Antibody Fv design against a RelE/ParE family toxin

The target was a type II toxin-antitoxin system RelE/ParE family toxin from Paludibaculum.

Target sequence: MDFHFADRALERLYTHNEGASKYPAEVVRLFLRRVRHIESAQDIRDLRTPRSLHFEKLSGKLAGLCSLRLNDQCRLIFSEEETKAGKGIAIREISKHYGD

Starting Fv, with the heavy and light chains each numbered sequentially: VH: DVQLQESGPSLVKPSQTLSLTCSVTGDSITSDGWSWIRKFPGNRLEYMGYVFTDGSAYYNPSLKSRISITRDTSKNQYYLDLNSVTTEDTATYYCANGDFDYWGQGTLVTVSA VL: DIVLTQSPATLSVTPGNSVSLSCRASQSVDEFVHWYQQKSHESPRLLIKYTSERESGIPSRFRGRGRGTRFRLSINSVETEDFGMYFCQQVISSPWTFGGGTKLEIK

This is the structural model for those sequences.
């Protein structure tokens, strides 16, 4: 599946492991796992099926965005976009979810 | 304590539609994705497809023209319909959740004249 | 479709000995391999997710490793309850294909 990073820091984290010390090691590992999954997926439905990923379409002022669980504390925020090759994904943020 | 149970006919004639039900207890079917998997004689497993939390479905391309997976949230059930069966569709059919940590017991369906 | 090839097809072992089961993918599946056990007349039981993450309640004698195209499931000190079929599955790209299985049997 086509994808790109809307955040240069996340791009550098994926491509060069830059800035990894800003995150818990578990969060970096799960981020990298999920980006590699996105890269290899046939379409977004490969990301929606596992219950443990907690796929959500966001609403309100975040409408048009989606999230996936990285761990109990962090989620990956992204959007679907049109590309020259069809639909793709823009990876936007690792978001901390304080709560419970 | 999620439990899945397959039900339906054990014998289906060639060219007919195989229809199975998976009944889910201990959780709402809207909180997970739900899969159908079958095991052929000789122990080969095939992933058939699933229904998402929003009710939409994905089908294995090898079955796409023949398969339909639907659900009824009021009964907490999801369904497999496989059209135009042949003896090669003889298998044990399993339902499973999206993480594959809960499986039904399986139901053997024989396709025979 | 991504093809998973399991070897050996049958593995005979005396309880107390250790074994290693192989799963090879036709293309890279990164770490996206799950392992299942299936005993006679039972449904598959998920043992290990993502190559090495044991499911709750799975004994520590079950260990997985690998990356890319080559994966192994190790069972240290096989117990009599461990005999049955073992399957690998790739979960990186649909359809989520399974290997042909390895039968673990008593020697």
């Amino acid at each position: 599946m086509d994808f790109h990073f809307a955040d240069r820091a996340l791009e550098r984290l994926y491509t060069h492991n830059e800035g990894a010390s800003k995150y818990p090691a578990e969060v970096v590992r799960l981020f990298l796992r999920r980006v590699r999954h996105i890269e290899s997926a046939q379409d977004i439905r490969d990301l929606r099926t596992p219950r443990s990923l907690h796929f959500e379409k966001l609403s309100g002022k975040l409408a048009g965005l989606c999230s996936l669980r990285l761990n109990d504390q962090c989620r990956l925020i992204f959007s679907e976009e049109e590309t020259k090759a069809g639909k793709g994904i823009a990876i936007r943020e690792i978001s901390k979810h304080y709560g419970d | 304590d999620v439990q899945l149970q397959e039900s339906g006919p054990s014998l289906v004639k060639p060219s007919q539609t195989l229809s199975l039900t998976c009944s889910v207890t201990g959780d709402s079917i809207t909180s997970d994705g739900w899969s159908w998997i079958r095991k052929f004689p000789g122990n080969r497993l095939e992933y058939m497809g699933y229904v998402f939390t929003d009710g939409s479905a994905y089908y294995n391309p090898s079955l796409k023209s023949r398969i339909s997976i639907t659900r009824d949230t009021s009964k907490n059930q999801y369904y497999l319909d496989l059209n135009s069966v042949t003896t090669e569709d003889t298998a044990t059919y399993y339902c499973a959740n999206g993480d594959f940590d809960y499986w039904g017991q399986g139901t053997l369906v024989t396709v025979s004249a | 479709d991504i093809v998973l090839t399991q070897s050996p097809a049958t593995l005979s072992v005396t309880p107390g000995n250790s074994v290693s089961l192989s799963c090879r993918a036709s293309q890279s599946v990164d770490e996206f391999v799950h392992w299942y056990q299936q005993k006679s007349h039972e449904s598959p039981r998920l043992l290990i997710k993502y190559t090495s993450e044991r499911e709750s309640g799975i004994p520590s004698r079950f260990r997985g490793r690998g990356r890319g195209t080559r994966f192994r499931l190790s069972i240290n000190s096989v117990e009599t309850e461990d005999f049955g079929m073992y399957f690998c599955q790739q979960v990186i790209s649909s359809p989520w294909t399974f290997g042909g299985g390895t039968k673990l049997e008593i020697k």

All structures and binding effects were computed rather than measured, so experiments might tell a different story.

Trial 1 put serine in place of light Phe32, and the variant ranked lower than the starting design, which served as the baseline. The phenylalanine ring had rested against target Arg33 and His37, whereas the serine variant could not be placed on the target with confidence. A small polar side chain probably left this helical surface uncovered.

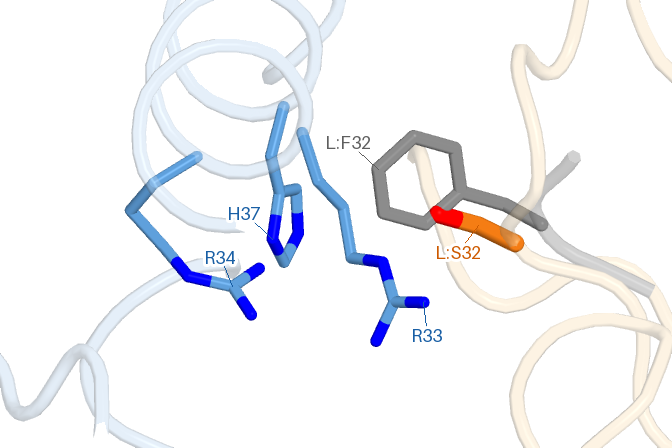
Serine (orange) in place of light Phe32 (gray), with target Arg33, Arg34 and His37 in blue. In every panel, a dashed line is a polar contact in that particular model; the text counts only contacts that most of the models share.

Trial 2, glutamate in place of heavy Asp54, left predicted binding about the same. Either acid formed a salt bridge with target Arg48, suggesting that the pairing could accommodate an extra methylene group. The baseline kept its aspartate.

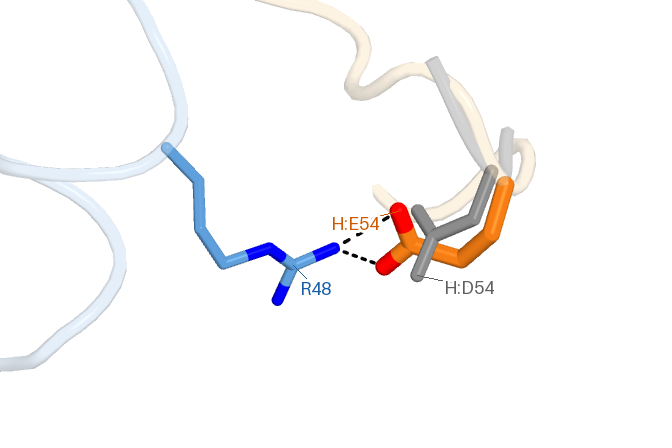
Glutamate in place of heavy Asp54, beside target Arg48.

In trial 3, asparagine in place of light Ile92 was predicted to diminish binding. Isoleucine had packed against target Ser40, and no reliable arrangement of the complex emerged with asparagine. The residues are similar in size, so the loss of nonpolar surface was a likely cause.

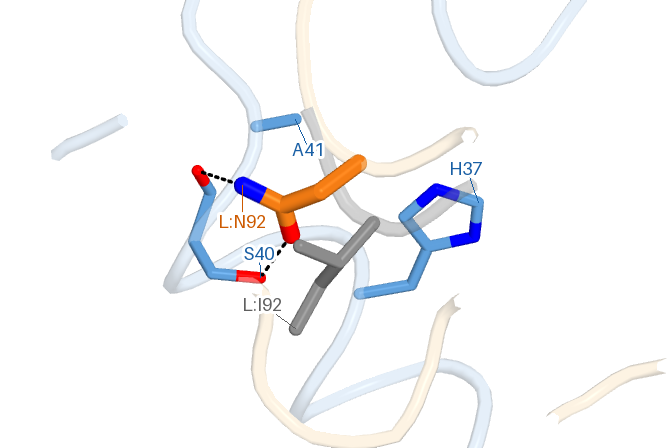
Asparagine in place of light Ile92, with target His37, Ser40 and Ala41.

In trial 4, asparagine in place of light Trp96 was predicted to boost binding. Tryptophan had lain against target Thr49, while asparagine made no consistent contact with the target. The contacts did not explain the gain, although the bulky indole may have fitted awkwardly. This variant became the baseline.

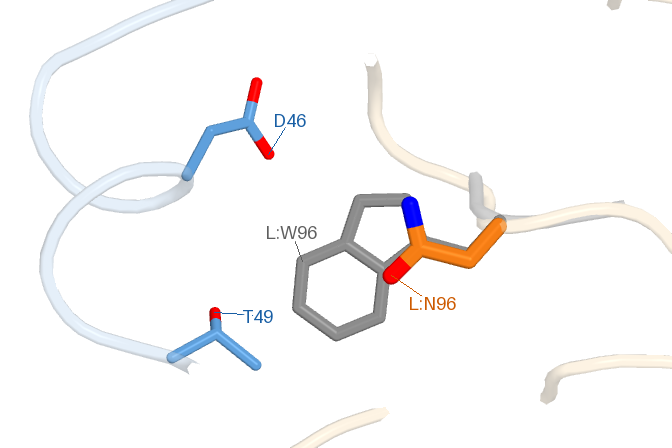
Asparagine in place of light Trp96, with target Asp46 and Thr49.

Trial 5 tested arginine in place of light Tyr50 and gave a far poorer predicted binder. The tyrosine had packed against target Arg33, and without it the binding geometry became uncertain. An aromatic ring can lie comfortably along an arginine side chain, whereas another positive charge would probably be repelled by this basic patch.

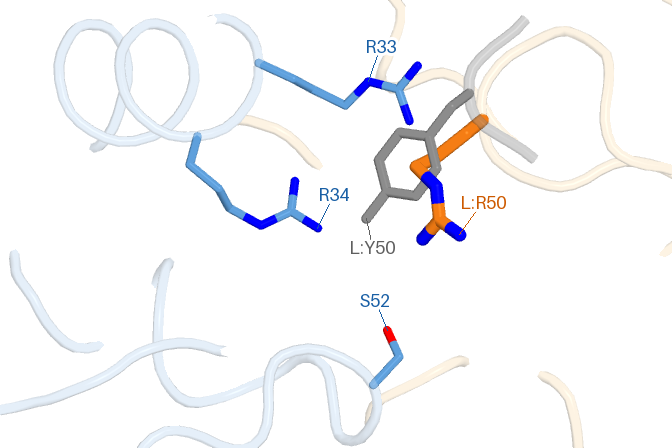
Arginine in place of light Tyr50, with target Arg33, Arg34 and Ser52.

Trial 6 introduced leucine in place of heavy Gly98, and the predicted effect was negative. Glycine had only grazed target Thr49, Pro50 and Arg51. Leucine packed against Thr49, and the backbones of heavy Ser31 and light Ile92 gained hydrogen bonds to the target. However, heavy Tyr50 lost its hydrogen bond to the target Thr49 backbone, heavy Asp99 lost its bond to the target Ser52 side chain, and heavy Phe52 came away from target Arg45. The added bulk appeared to unsettle useful contacts nearby.

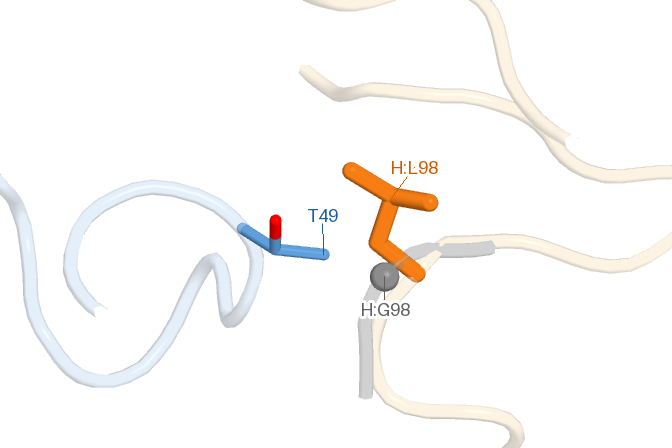
Leucine in place of heavy Gly98, beside target Thr49.

Trial 7, alanine in place of light Ser93, was predicted to destabilize the complex. Serine had formed a hydrogen bond with target Gln42, but alanine only brushed target Gln42 and Asp46. Removing the hydroxyl seemed to give up a polar contact with little packing in return.

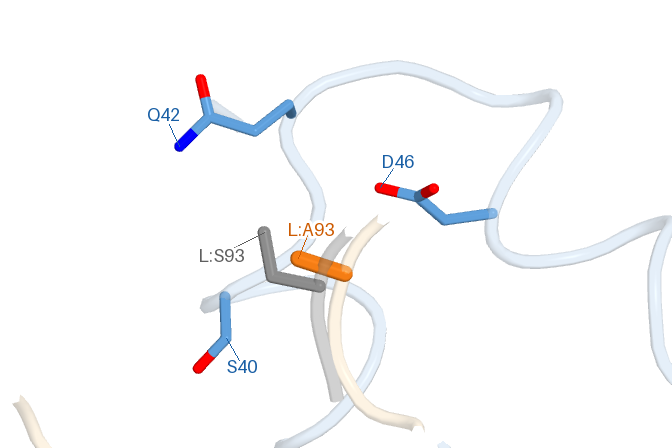
Alanine in place of light Ser93, with target Ser40, Gln42 and Asp46.

Trial 8 combined glutamine in place of heavy Phe52 with leucine in place of light Asp30, and it ranked lower than the baseline. Phenylalanine had packed against target Arg45 and Arg48. Glutamine stayed against Arg48 and hydrogen-bonded to it and to the target Thr49 backbone. Leucine still touched target Arg36 but could not keep the aspartate's salt bridge. The binder also shifted, rearranging the hydrogen bonding of heavy Tyr50 and costing light Glu31 its packing against target Arg33. The lost charge pair was a plausible cause, but neither edit was tested alone.

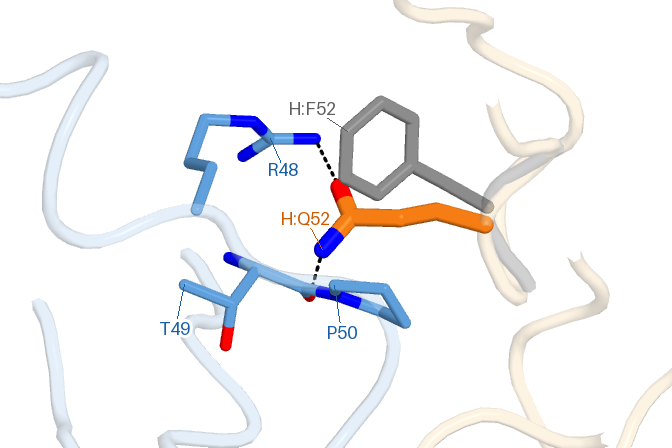
Glutamine in place of heavy Phe52, with target Arg48, Thr49 and Pro50 and the old binder superimposed on the new pose.

Trial 9 paired asparagine in place of heavy Asp99 with alanine in place of light Ser93, and the predicted effect was strongly negative. The aspartate had nestled against target Pro50, Arg51 and Ser52, hydrogen-bonding to the backbone of Arg51 and Ser52 and to the Ser52 hydroxyl. Light Ser93 had bonded to target Gln42. The variant yielded no trustworthy pose. Alanine alone had cost less, which suggested that neutralizing the aspartate added to the damage.

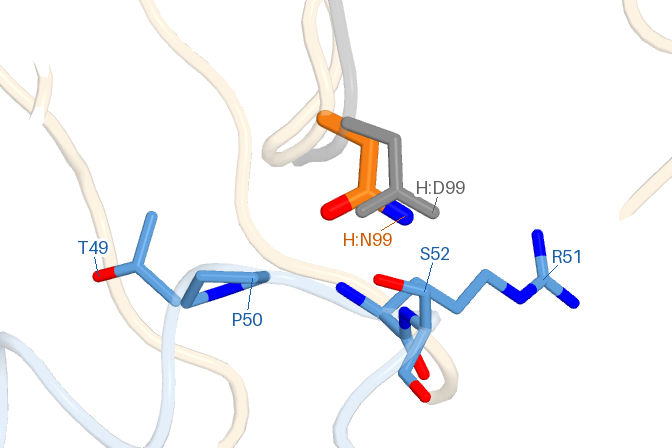
Asparagine in place of heavy Asp99, with target Thr49, Pro50, Arg51 and Ser52.

Trial 10 put threonine in place of heavy Asp32 and asparagine in place of heavy Asp99, and it ranked far lower. Heavy Asp32 had packed against target Arg51 and formed a salt bridge with it, so the edits together stripped negative charge from around the same stretch of target. The modelled complex was too uncertain to show new contacts, and the share of each edit remained unknown.

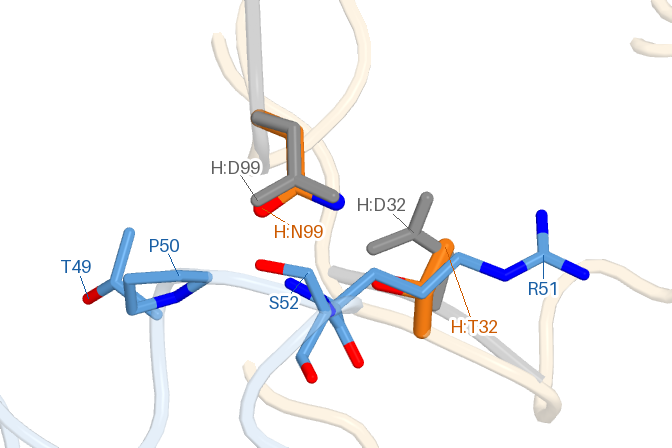
Threonine in place of heavy Asp32 and asparagine in place of heavy Asp99, overlaid on the earlier design's pose beside target Thr49 through Ser52.

Trial 11, proline in place of light Ser93, was predicted to stabilize the complex. The hydrogen bond to target Gln42 gave way to packing against the same residue. Light Phe32 left target Arg33 for Arg36 and Ser40, and light Tyr50 gained contact with target His37. Unlike alanine, proline offered a substantial contact in exchange for the hydroxyl, and its ring may also have held the loop in a suitable shape. It joined light Asn96 in the baseline.

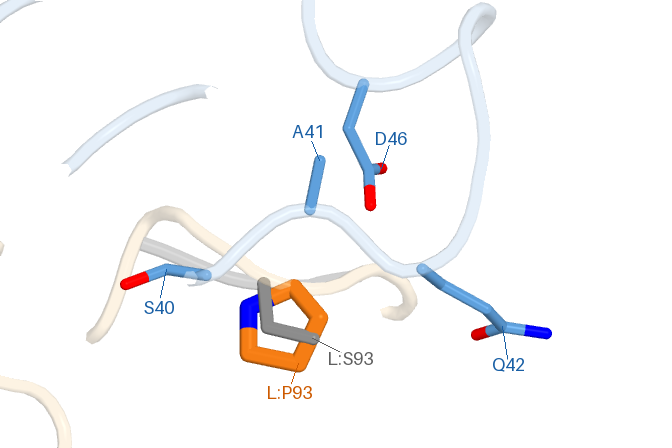
Proline in place of light Ser93, with target Ser40, Ala41, Gln42 and Asp46.

In trial 12, glutamine in place of heavy Asp99 was predicted to diminish binding sharply. Aspartate had held target Arg51 and Ser52 through hydrogen bonds, while the glutamine variant had no dependable placement. This edit isolated the position. A short carboxylate is well suited to accepting bonds from backbone amides and a hydroxyl, and a longer, neutral side chain probably could not reproduce that fit.

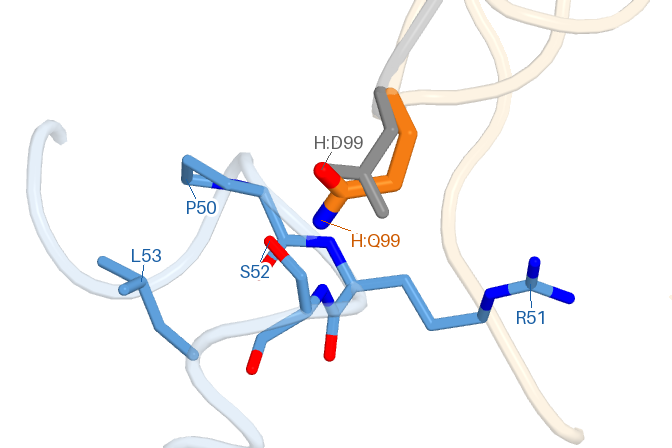
Glutamine in place of heavy Asp99, overlaid on the earlier design's pose beside target Pro50, Arg51, Ser52 and Leu53.

Trial 13 used alanine in place of light Thr51, and the predicted effect was roughly neutral. Neither residue engaged the target consistently, which probably accounted for the result. The baseline retained threonine.

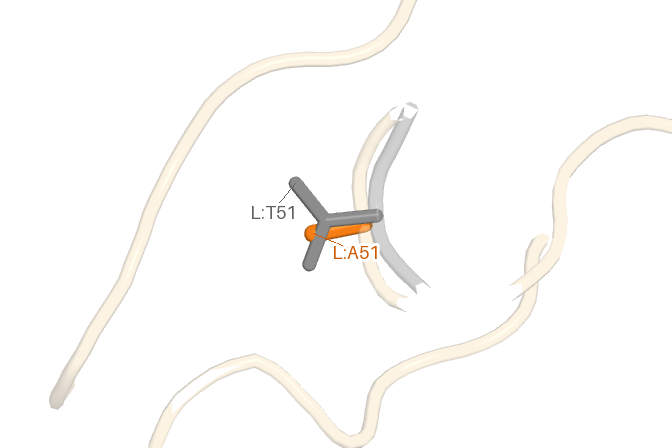
Alanine in place of light Thr51, with no target residue near enough to be drawn.

Trial 14 combined glutamine in place of light Asp30 with threonine in place of light Pro93, giving a poorer predicted binder. Glutamine remained against target Arg36 and gained a hydrogen bond to target Ser40, but the salt bridge disappeared. Threonine packed against target Gln42 and bonded to both Gln42 and Asp46. Among other rearrangements, light Tyr50 and Ile92 lost their packing against target His37. The new hydrogen bonds apparently did not repay the losses, though the effects of the edits could not be separated.

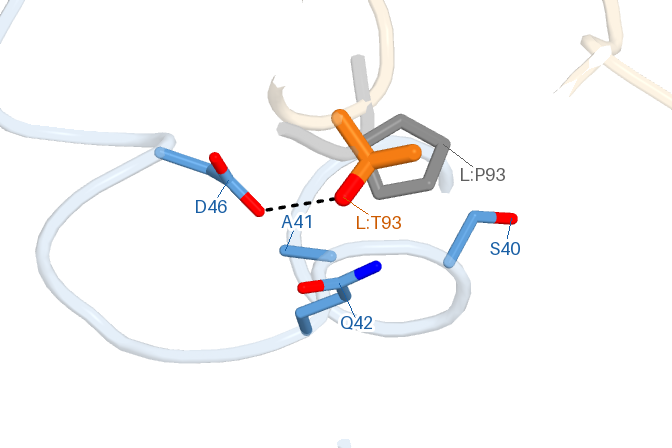
Threonine in place of light Pro93, with target Ser40, Ala41, Gln42 and Asp46.

Trial 15 combined aspartate in place of heavy Phe52 with tyrosine in place of light Asn96, giving a better predicted binder. Where phenylalanine had rested on target Arg45 and Arg48, aspartate packed against Arg48 and Thr49 and formed a salt bridge with Arg48. Asparagine had lacked a steady partner, but tyrosine reached target Asp46 with packing and a hydrogen bond.

Nearby, heavy Gly33 gained a backbone-to-backbone hydrogen bond with target Thr49, while heavy Tyr50 lost its bond to that backbone and settled against target Arg45. Heavy Asp32 traded its salt bridge with target Arg51 for a bond to that residue's backbone, and heavy Asp99 no longer packed there. Either the new charge pair or the tyrosine's reach, or both, could have driven the gain. Both edits entered the baseline.

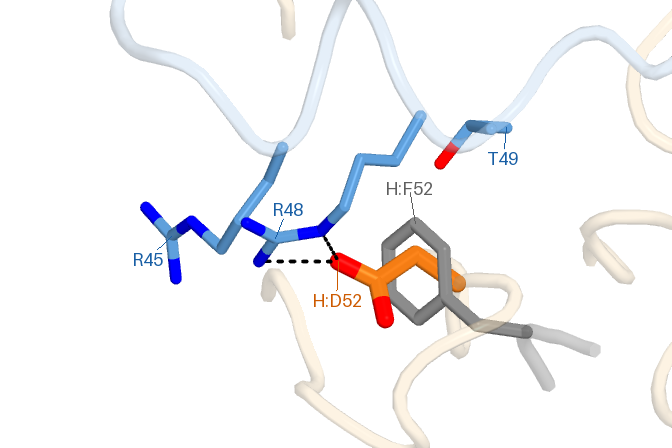
Aspartate in place of heavy Phe52, with target Arg45, Arg48 and Thr49.

Trial 16 put threonine in place of heavy Ser31 and tyrosine in place of light Phe32, and it was predicted to destabilize the complex severely. Serine had made only glancing contact with target Arg51, whereas phenylalanine had sat among target Arg33, Arg36 and His37. The variant could not be positioned reliably. The ring's surroundings may have had no room for a hydroxyl, but a contribution from threonine could not be excluded.

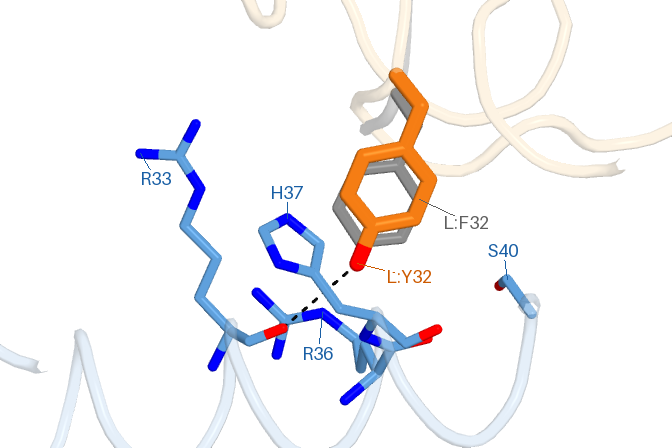
Tyrosine in place of light Phe32, with target Arg33, Arg36, His37 and Ser40.

Trial 17, isoleucine in place of heavy Gly98, ranked far lower than the baseline. Glycine had skimmed target Thr49 and Pro50, while isoleucine pressed against Thr49 and Arg51. Heavy Asp32 regained its salt bridge with target Arg51, but heavy Asp27 lost its own, and the bonds from heavy Asp32 and Gly33 to the target backbone disappeared. As with leucine, filling this space seemed to disrupt the surrounding polar contacts.

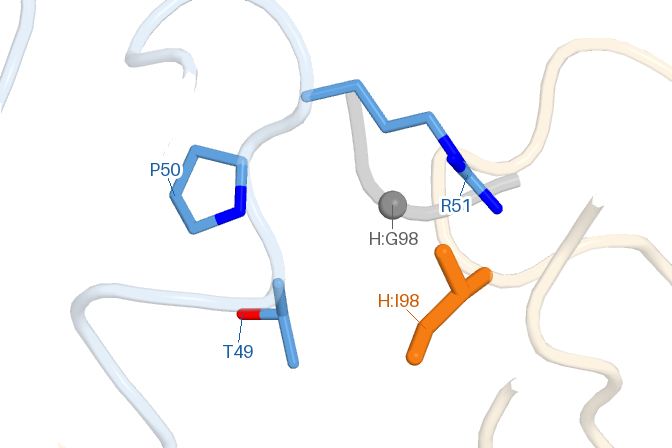
Isoleucine in place of heavy Gly98, with target Thr49, Pro50 and Arg51.

The best design overall came from trial 15 and ranked far higher than the start. It carried aspartate in place of heavy Phe52, proline in place of light Ser93 and tyrosine in place of light Trp96, and its interface was predicted with confidence.

Final Fv: VH: DVQLQESGPSLVKPSQTLSLTCSVTGDSITSDGWSWIRKFPGNRLEYMGYVDTDGSAYYNPSLKSRISITRDTSKNQYYLDLNSVTTEDTATYYCANGDFDYWGQGTLVTVSA VL: DIVLTQSPATLSVTPGNSVSLSCRASQSVDEFVHWYQQKSHESPRLLIKYTSERESGIPSRFRGRGRGTRFRLSINSVETEDFGMYFCQQVIPSPYTFGGGTKLEIK

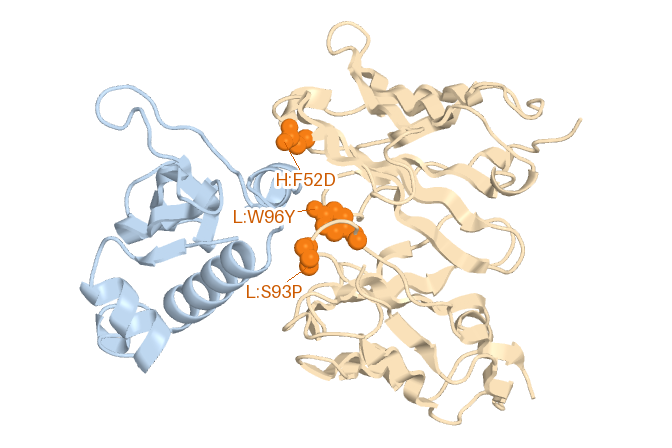
The whole final complex, with the target in pale blue, the binder in pale orange and the side chains that differ from the start as orange spheres.

Taken together, the predictions favored a binder that met this arginine-rich surface with acids and aromatic rings. On the heavy chain, the clearest preference was for Asp99 against target Arg51 and Ser52, with glycine beside it at position 98. Heavy Asp27 and Asp32 also engaged target Arg51, and heavy Asp52 and Asp54 paired with target Arg48, with glutamate serving about equally at position 54. Heavy Tyr50 and Tyr58 lay against target Arg45, although neither was varied.

On the light chain, the predictions favored aromatic Phe32 and Tyr50 and nonpolar Ile92 along the target helix from Arg33 to Ser40. Light Asp30 and the untested Glu31 and Glu53 supplied negative charge for target Arg29, Arg33 and Arg36. Proline suited light position 93 beside target Gln42, while light Ser94 and Tyr96 offered hydrogen bonds to target Asp46, the tyrosine having been assessed only alongside heavy Asp52.

The predictions argued against neutral amides at heavy 99, bulky aliphatic residues at heavy 98, serine at light 32, arginine at light 50, asparagine at light 92 and alanine at light 93. Tryptophan was a poorer choice than asparagine at light 96. Paired edits also cast doubt on tyrosine at light 32 and on removing the acid at light 30. Extra packing or hydrogen bonds at an edited position were not enough in themselves, and had to be weighed against the contacts lost around them.